User: The target is a pyridoxamine 5'-phosphate oxidase N-terminal domain-containing protein from Actinomycetes.

Target sequence: MTRPLERVLPDASGEYGARVRRRLARERVVWLSTVSDEGFPEPNPVWFHWDEDDGFTVYNDTGSRRVRNIRARPEVTLHFDGGEFGRDIVVFRGRAEVLVGVPPTLPGFLAKYGDDIDRIMGGPSAFRVGHPAVVRVRPVGVRGR

Starting minibinder: MLTVDERFLLYAARVRSKEDVAALFIIFADHITPGGDLPDPEARRATRRLKRSVMRRLERRYP

Modelled complex:
Amino acid sequence: MTRPLERVLPDASGEYGARVRRRLARERVVWLSTVSDEGFPEPNPVWFHWDEDDGFTVYNDTGSRRVRNIRARPEVTLHFDGGEFGRDIVVFRGRAEVLVGVPPTLPGFLAKYGDDIDRIMGGPSAFRVGHPAVVRVRPVGVRGR
Amino acid sequence: MLTVDERFLLYAARVRSKEDVAALFIIFADHITPGGDLPDPEARRATRRLKRSVMRRLERRYP
């Protein structure tokens, strides 16, 4: 996709588009739904980094079910918690890919989660040894209110 | 190279707060949440039950 992800998002000048951008910048968890071999949606909460060039980036154990699901069926959704009463609805759709090799950990991901990684996971190198698979999702649509 | 189960236990031993419990849950969600697992051999089912028991204990410890 060579088009900027800015055009996929709702208009930044509107309340909803502004709110979507705030949530992308500030949320620590997004729910990534993948499709199993049996055709069932399998949602999981994940840490993520968002930027307008790459979209969503998620780091995974190579043996995780979500990575296997994505390799077979790349169509996914991502959504945030609906907030109080479930009224804040932000749902992305797109095709996920598992990147080739072991790309470096994005600085923005480390800025968001580095303290947790240091505290309980033994630091960024240990984190990546356990989570070498990189999933990228460049959404093609956003829906909600 | 540590297995997924060995990493879970290593990280669980470092948990000191509810924020740490949440991080542990997120990282291992595929391995401990109900309905996210495929049917496993009996030994693997026992390991999954152990991880869930550890998570419940941590959640009580760090509410």

All structures and changes in binding here are predictions, not measurements. In the first round, what does p.Ala29Val/p.Gly36Glu do to the binder?

Advisor: The pair is predicted to be tolerated. In the binder's second helix, Ala29 rests against target Pro45, and the larger valine also reaches Asn44. Glu36, in the following loop, forms a salt bridge with target Arg65 where glycine had no steady contact. These additions bring no net gain, so the starting sequence remains the working design.

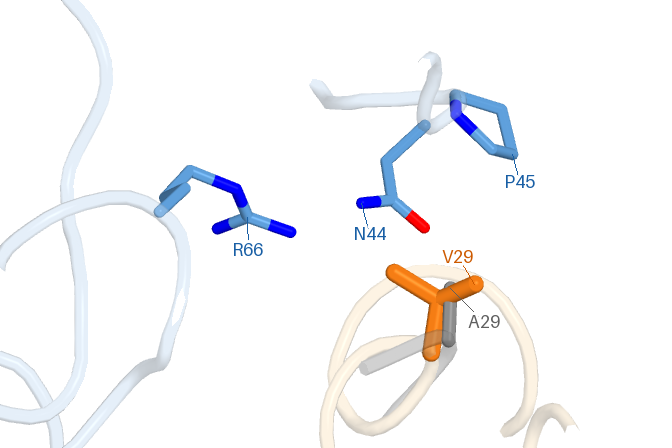
The p.Ala29Val site beside target Asn44, Pro45 and Arg66, with the old side chain gray, the new one orange and target residues blue. Each close-up shows one of several predicted models, with close polar atoms joined by dashes; the description keeps to bonds found in a majority of the models.

User: What about p.Glu19Gln, in the second helix?

Advisor: It is predicted to be neutral. Glu19 only grazes target Arg119, whereas the uncharged glutamine hydrogen-bonds to Asp116. Elsewhere, binder His31 gains a hydrogen bond to target Asp61, but binder Asp30 loses its links to Asn44 and Arg66. The changes may cancel out, and the mutation is not kept.

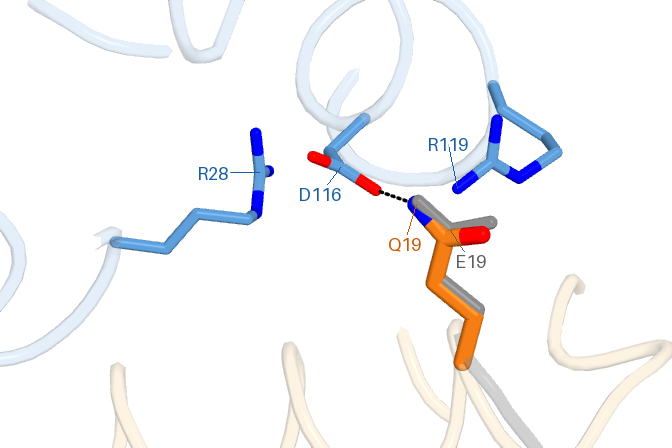
The p.Glu19Gln site with target Arg28, Asp116 and Arg119.

User: How does p.Arg14Asn/p.Val15Pro fare?

Advisor: This pair is predicted to be severely damaging. Arg14, at the end of the first helix, lies against target Ile120, which Val15 in the next loop just brushes. The variant has no reliable docked structure, so its contacts are unknown. Shortening the side chain or constraining the loop with proline could be responsible. Both mutations are dropped.

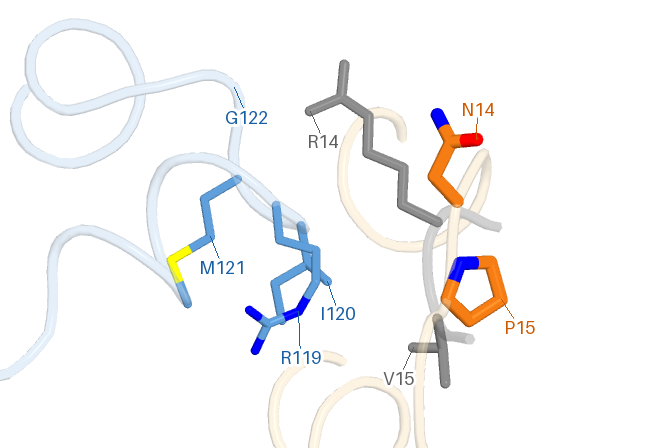
The p.Arg14Asn/p.Val15Pro variant overlaid on the earlier pose, near target Arg119, Ile120 and Met121.

User: And p.Arg14Tyr on its own?

Advisor: Tyrosine here is predicted to be highly damaging. Arginine's contact with target Ile120 gives way to a complex that cannot be modelled with confidence. A rigid ring may fit less readily than a flexible chain, though no contacts are available to confirm that. Arg14 stays.

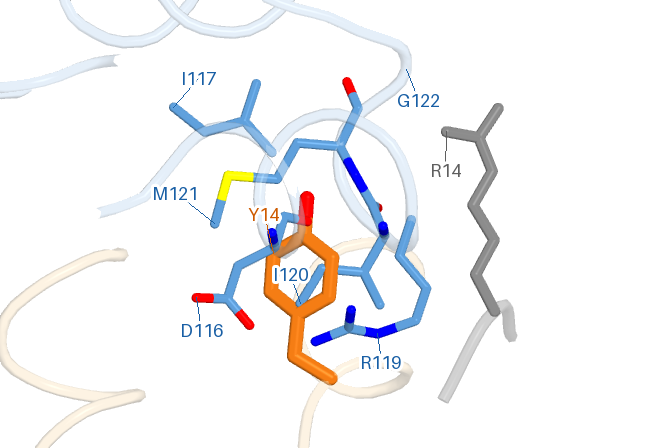
The p.Arg14Tyr variant overlaid on the earlier pose, near target Asp116, Arg119, Ile120 and Met121.

User: What happens with p.Val4Pro/p.Ile27Gly?

Advisor: The combination is predicted to be damaging. Position 4, in the first helix, only skims target Asp61 either way. Ile27, in the second, nestles against target Trp47 and Met121, while glycine hardly reaches Met121 and His131. Binder Ile26 also loses target Val29, and Asp30 its hydrogen bond to Asn44. Lost hydrophobic packing is a plausible cause, although both proline and glycine can unsettle helices. Neither is kept.

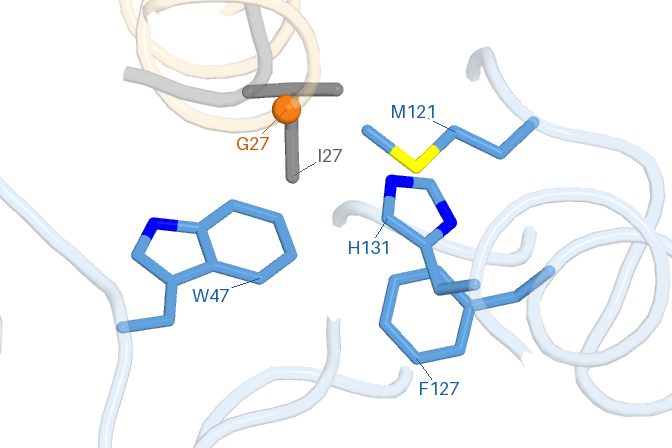
The p.Ile27Gly site with target Trp47, Met121, Phe127 and His131.

User: What does p.Arg14Thr do?

Advisor: It is predicted to be damaging. Threonine hydrogen-bonds to the backbone of target Ile120 instead of lying against that residue, and binder His31 gains contact with target Asp61. The new bond apparently does not make up for what the longer arginine provides, so the working design is unchanged.

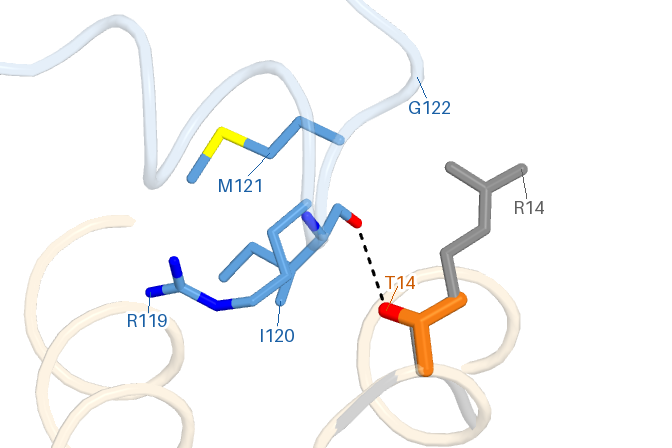
The p.Arg14Thr site with target Arg119, Ile120, Met121 and Gly122.

User: Next is p.Ala29Ser/p.Lys51Phe. What is the outcome?

Advisor: Together they are predicted to be advantageous, and both enter the working design. Ser29 keeps alanine's contact with target Pro45 and adds a hydrogen bond to its backbone. Binder Tyr11 now meets target His131, while Asp30 and His31 hydrogen-bond to target Ser64 and Asp61, respectively. Position 51, in the third helix, has no steady target contact before or after. A small hydroxyl beside an exposed backbone is an attractive explanation, but an indirect effect of Phe51 cannot be excluded.

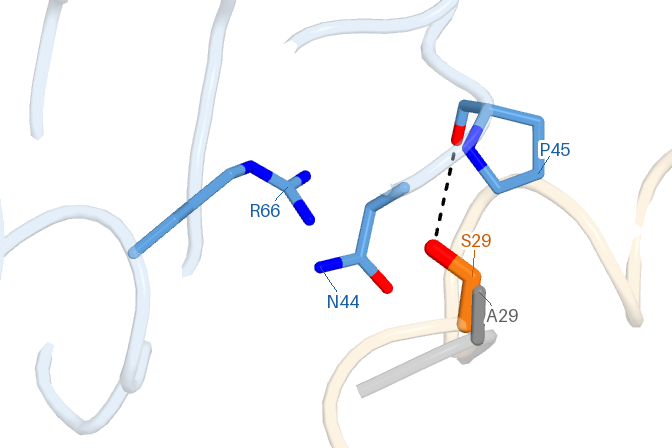
The p.Ala29Ser site with target Asn44, Pro45 and Arg66.

User: What about p.Pro34Tyr, at the end of the second helix?

Advisor: This mutation is predicted to be strongly advantageous and is carried forward. Proline has no lasting contact with the target. Tyrosine lies across Glu42, Pro43, Asn44 and Arg65 and hydrogen-bonds to the Pro43 backbone. Its broad ring and polar tip probably suit this surface of mixed charge.

Farther away, binder Met1 reaches target Val129, and Arg14 bonds to the backbones of target Asp118 and Arg119. Some contacts go, including those of binder Tyr11 with His131 and Arg7 with the Gly130 backbone.

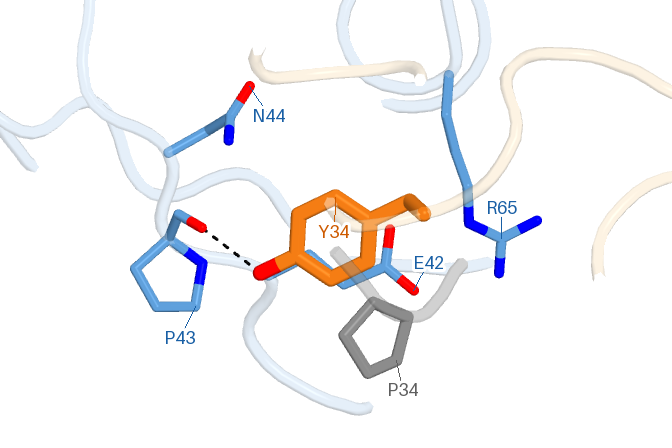
The p.Pro34Tyr site with target Glu42, Pro43, Asn44 and Arg65.

User: How does p.Leu24Arg/p.Ile27Ser compare with that?

Advisor: Its predicted effect is severely damaging, and it is discarded. Position 24, in the second helix, only grazes target Ile120 as either residue. Ser27 hydrogen-bonds to target His131, as the Ile27 backbone already does, but gives up the packing against Trp47 and Met121. As with glycine, removing this hydrophobic side chain seems costly, though Arg24 may share the blame.

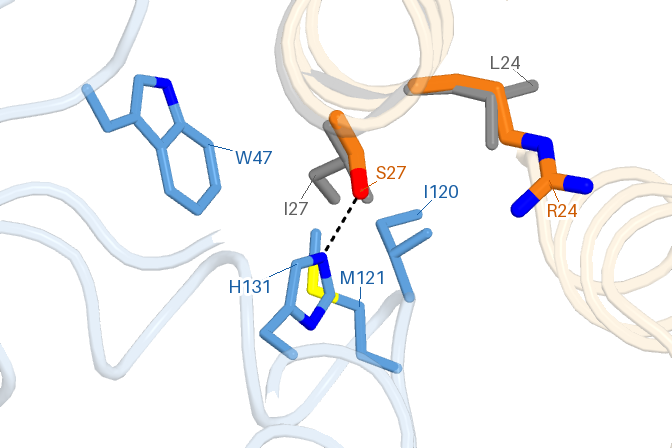
The p.Leu24Arg/p.Ile27Ser sites with target Trp47, Ile120, Met121 and His131.

User: And p.Asp20Ser, in the same helix?

Advisor: Serine is predicted to be tolerated. It retains aspartate's contact with target Ile120 but loses the salt bridge to Arg119. Binder Arg14 lets go of the Asp118 and Arg119 backbones, while binder Val15 and Ile27 gain contacts with Ile120 and Phe127, respectively. The salt bridge therefore looks dispensable, but with nothing gained overall, Asp20 stays.

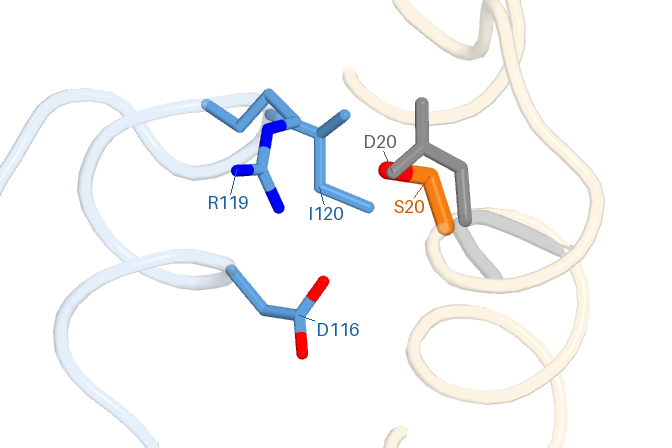
The p.Asp20Ser site with target Asp116, Arg119 and Ile120.

User: What comes of p.Arg14Phe/p.Tyr34Gln?

Advisor: These mutations are predicted to be damaging together. Phe14 still touches target Ile120 but cannot make arginine's side-chain hydrogen bonds to the target backbone. Gln34 hydrogen-bonds to target Glu42 and Asn44 and touches Arg65, yet loses Pro43. The backbones of binder Ser29 and Asp30 also release Asn44. Polar bonds may be a poor substitute for the ring's coverage, but either mutation could account for the decline. Both are left behind.

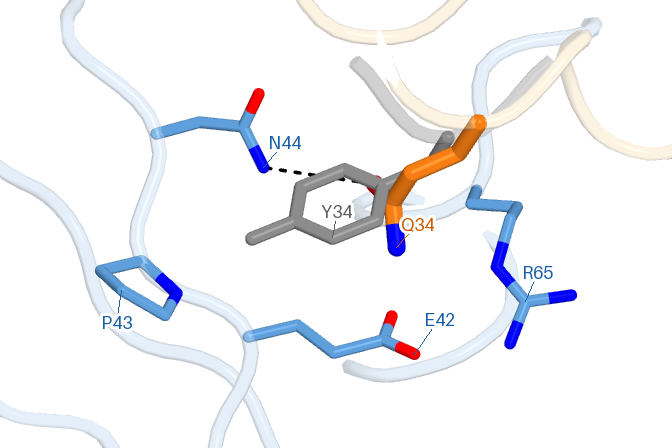
The p.Tyr34Gln site with target Glu42, Pro43, Asn44 and Arg65.

User: What does p.Thr33Arg do, late in the second helix?

Advisor: The prediction is that it is tolerated. Arginine preserves threonine's hydrogen bond to target Asn44 and reaches the Pro43 backbone too. Meanwhile, the binder's Ser29 backbone loses its bond to Asn44, and Arg14 its bonds to Asp118 and Arg119. There seems to be room for a longer polar residue but no net benefit, so Thr33 remains.

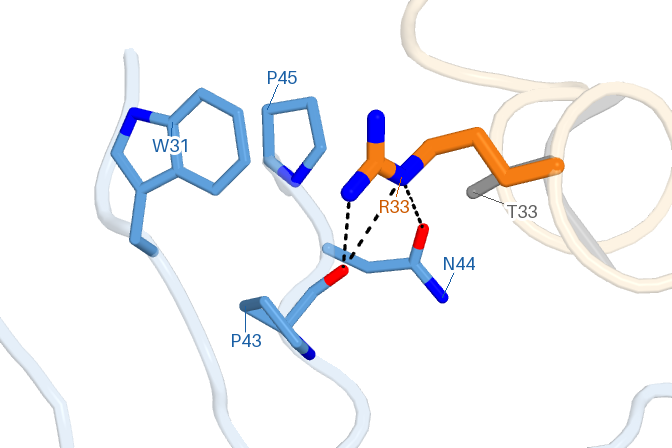
The p.Thr33Arg site with target Trp31, Pro43, Asn44 and Pro45.

User: How about p.Tyr34Glu?

Advisor: Glutamate is predicted to be damaging and is not adopted. Of tyrosine's packing partners, it retains only target Arg65, and the hydrogen bond to Pro43 disappears. It also puts a negative charge near target Glu42, so repulsion may add to the cost of losing the ring.

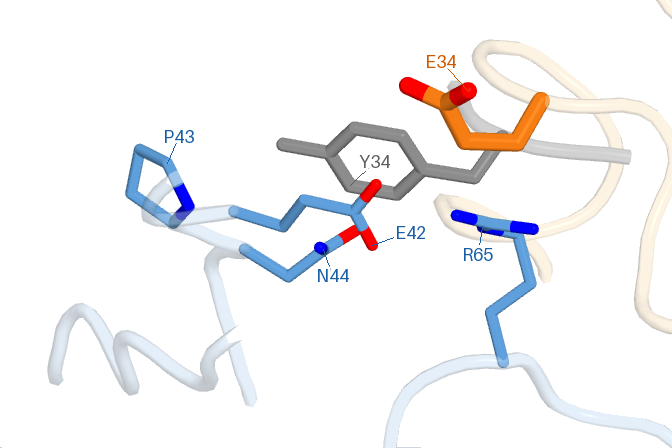
The p.Tyr34Glu site with target Glu42, Pro43, Asn44 and Arg65.

User: And the opposite charge, p.Tyr34Lys?

Advisor: That too is predicted to be damaging. Lysine lies against target Glu42 and Arg65 but loses tyrosine's contacts with Pro43 and Asn44. Since both charges fall short, this site probably rewards the ring's shape and its backbone hydrogen bond more than charge. Tyr34 stays.

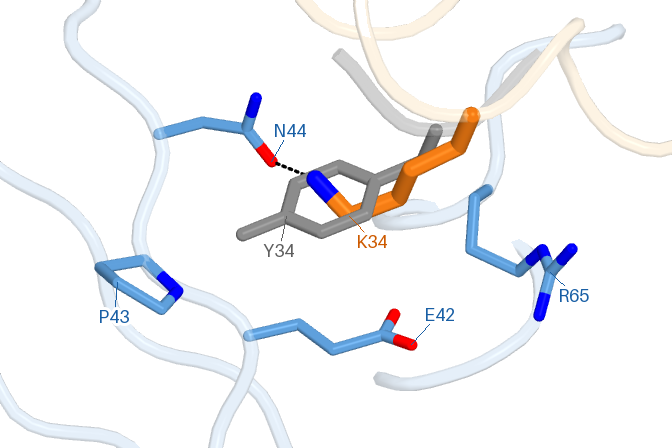
The p.Tyr34Lys site with target Glu42, Pro43, Asn44 and Arg65.

User: What is the effect of p.Leu24Ala?

Advisor: It is predicted to be neutral and is not kept. Leucine and alanine both make only glancing contact with target Ile120, so leucine's bulk seems to add little. This points toward Ser27 as the larger problem in the earlier pair, although alanine cannot show whether arginine is harmless at position 24.

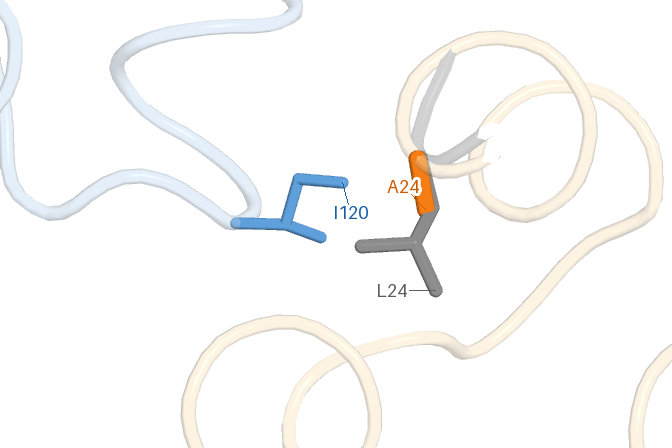
The p.Leu24Ala site with target Ile120.

User: What about p.Arg14His/p.His31Arg?

Advisor: The swap is predicted to be tolerated. His14 stays against target Ile120 but lacks arginine's bonds to the backbone of target residues 118 to 120. In the second helix, His31 simply touches target Asp61, whereas Arg31 forms a salt bridge with it and bonds to the Gly63 backbone. Binder Arg7 loses its own bridge to Asp61, so one arginine effectively replaces another. Histidine may be acceptable at position 14, or Arg31 may mask a cost. The working design stands.

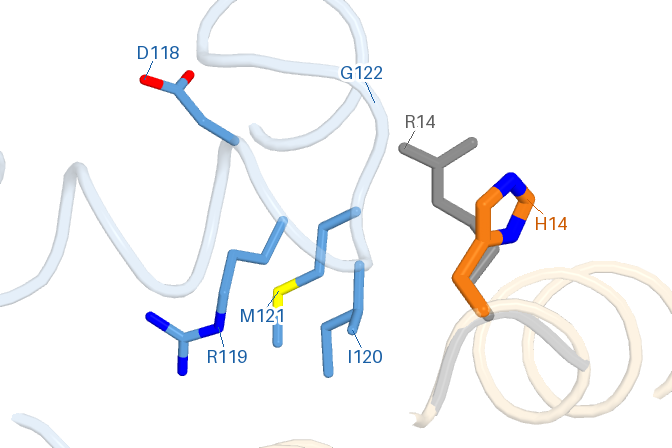
The p.Arg14His site with target Asp118, Arg119, Ile120 and Met121.

User: And p.Arg14Trp/p.Asp20Val?

Advisor: This pair is predicted to be highly damaging and is rejected. In the working design both binder residues touch target Ile120, with Arg14 bonding to the nearby backbone and Asp20 pairing with Arg119. The variant yields no dependable binding geometry. Given the tyrosine result and the tolerance of Ser20, bulky Trp14 is the likelier cause, but valine is untested alone.

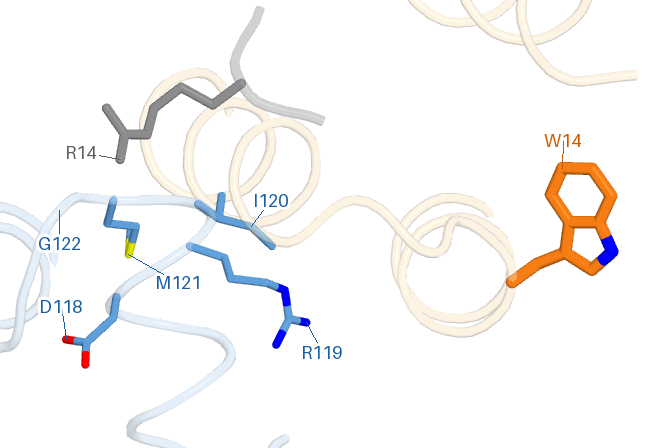
The p.Arg14Trp variant overlaid on the earlier pose, near target Asp118, Arg119, Ile120 and Met121.

User: Which design is best overall, and what does this target want from a binder?

Advisor: The best carries p.Ala29Ser/p.Pro34Tyr/p.Lys51Phe. It is predicted to bind far better than the starting design, with a confidently modelled interface.

Final sequence: MLTVDERFLLYAARVRSKEDVAALFIIFSDHITYGGDLPDPEARRATRRLFRSVMRRLERRYP

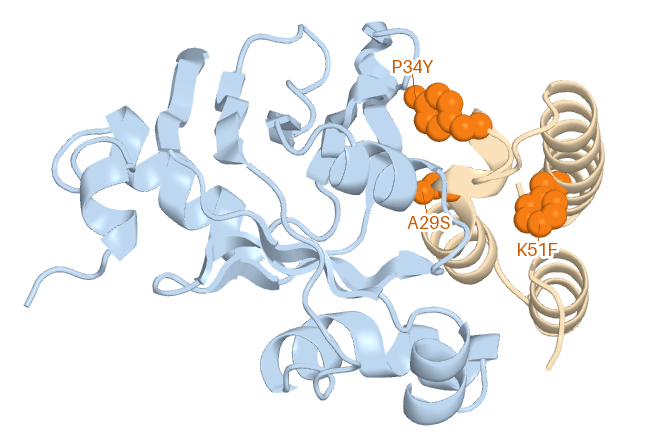
The whole final complex, with the target pale blue, the binder pale orange and side chains that differ from the start as orange spheres.

The predictions favor a second helix with a hydrophobic middle. Binder Ile26 covers target Val29, Pro45, Val46 and Trp47, and Ile27 meets Trp47 and Met121. Ala23 and the first helix's Tyr11 border this patch, though neither they nor Ile26 are varied here.

Farther along, they favor hydrogen-bonding residues, with binder Ser29, Asp30 and Thr33 gathered around target Asn44. Serine's benefit is seen only together with Phe51. The clearest single preference is tyrosine at position 34, spanning target Glu42 to Asn44 and Arg65.

At binder position 14, arginine against target Ile120 is the best-supported choice, with histidine tolerated alongside Arg31. Its bonds to the Asp118 and Arg119 backbones vanish in some tolerated variants, so they alone do not explain the preference. Binder positions 19, 20, 24 and 33 accept some change.

The predictions argue against glycine or serine at position 27, trading Tyr34 for a charged residue, and threonine or large aromatic rings at position 14. An added salt bridge or hydrogen bond often brings no predicted gain, and appears a poor exchange for close packing.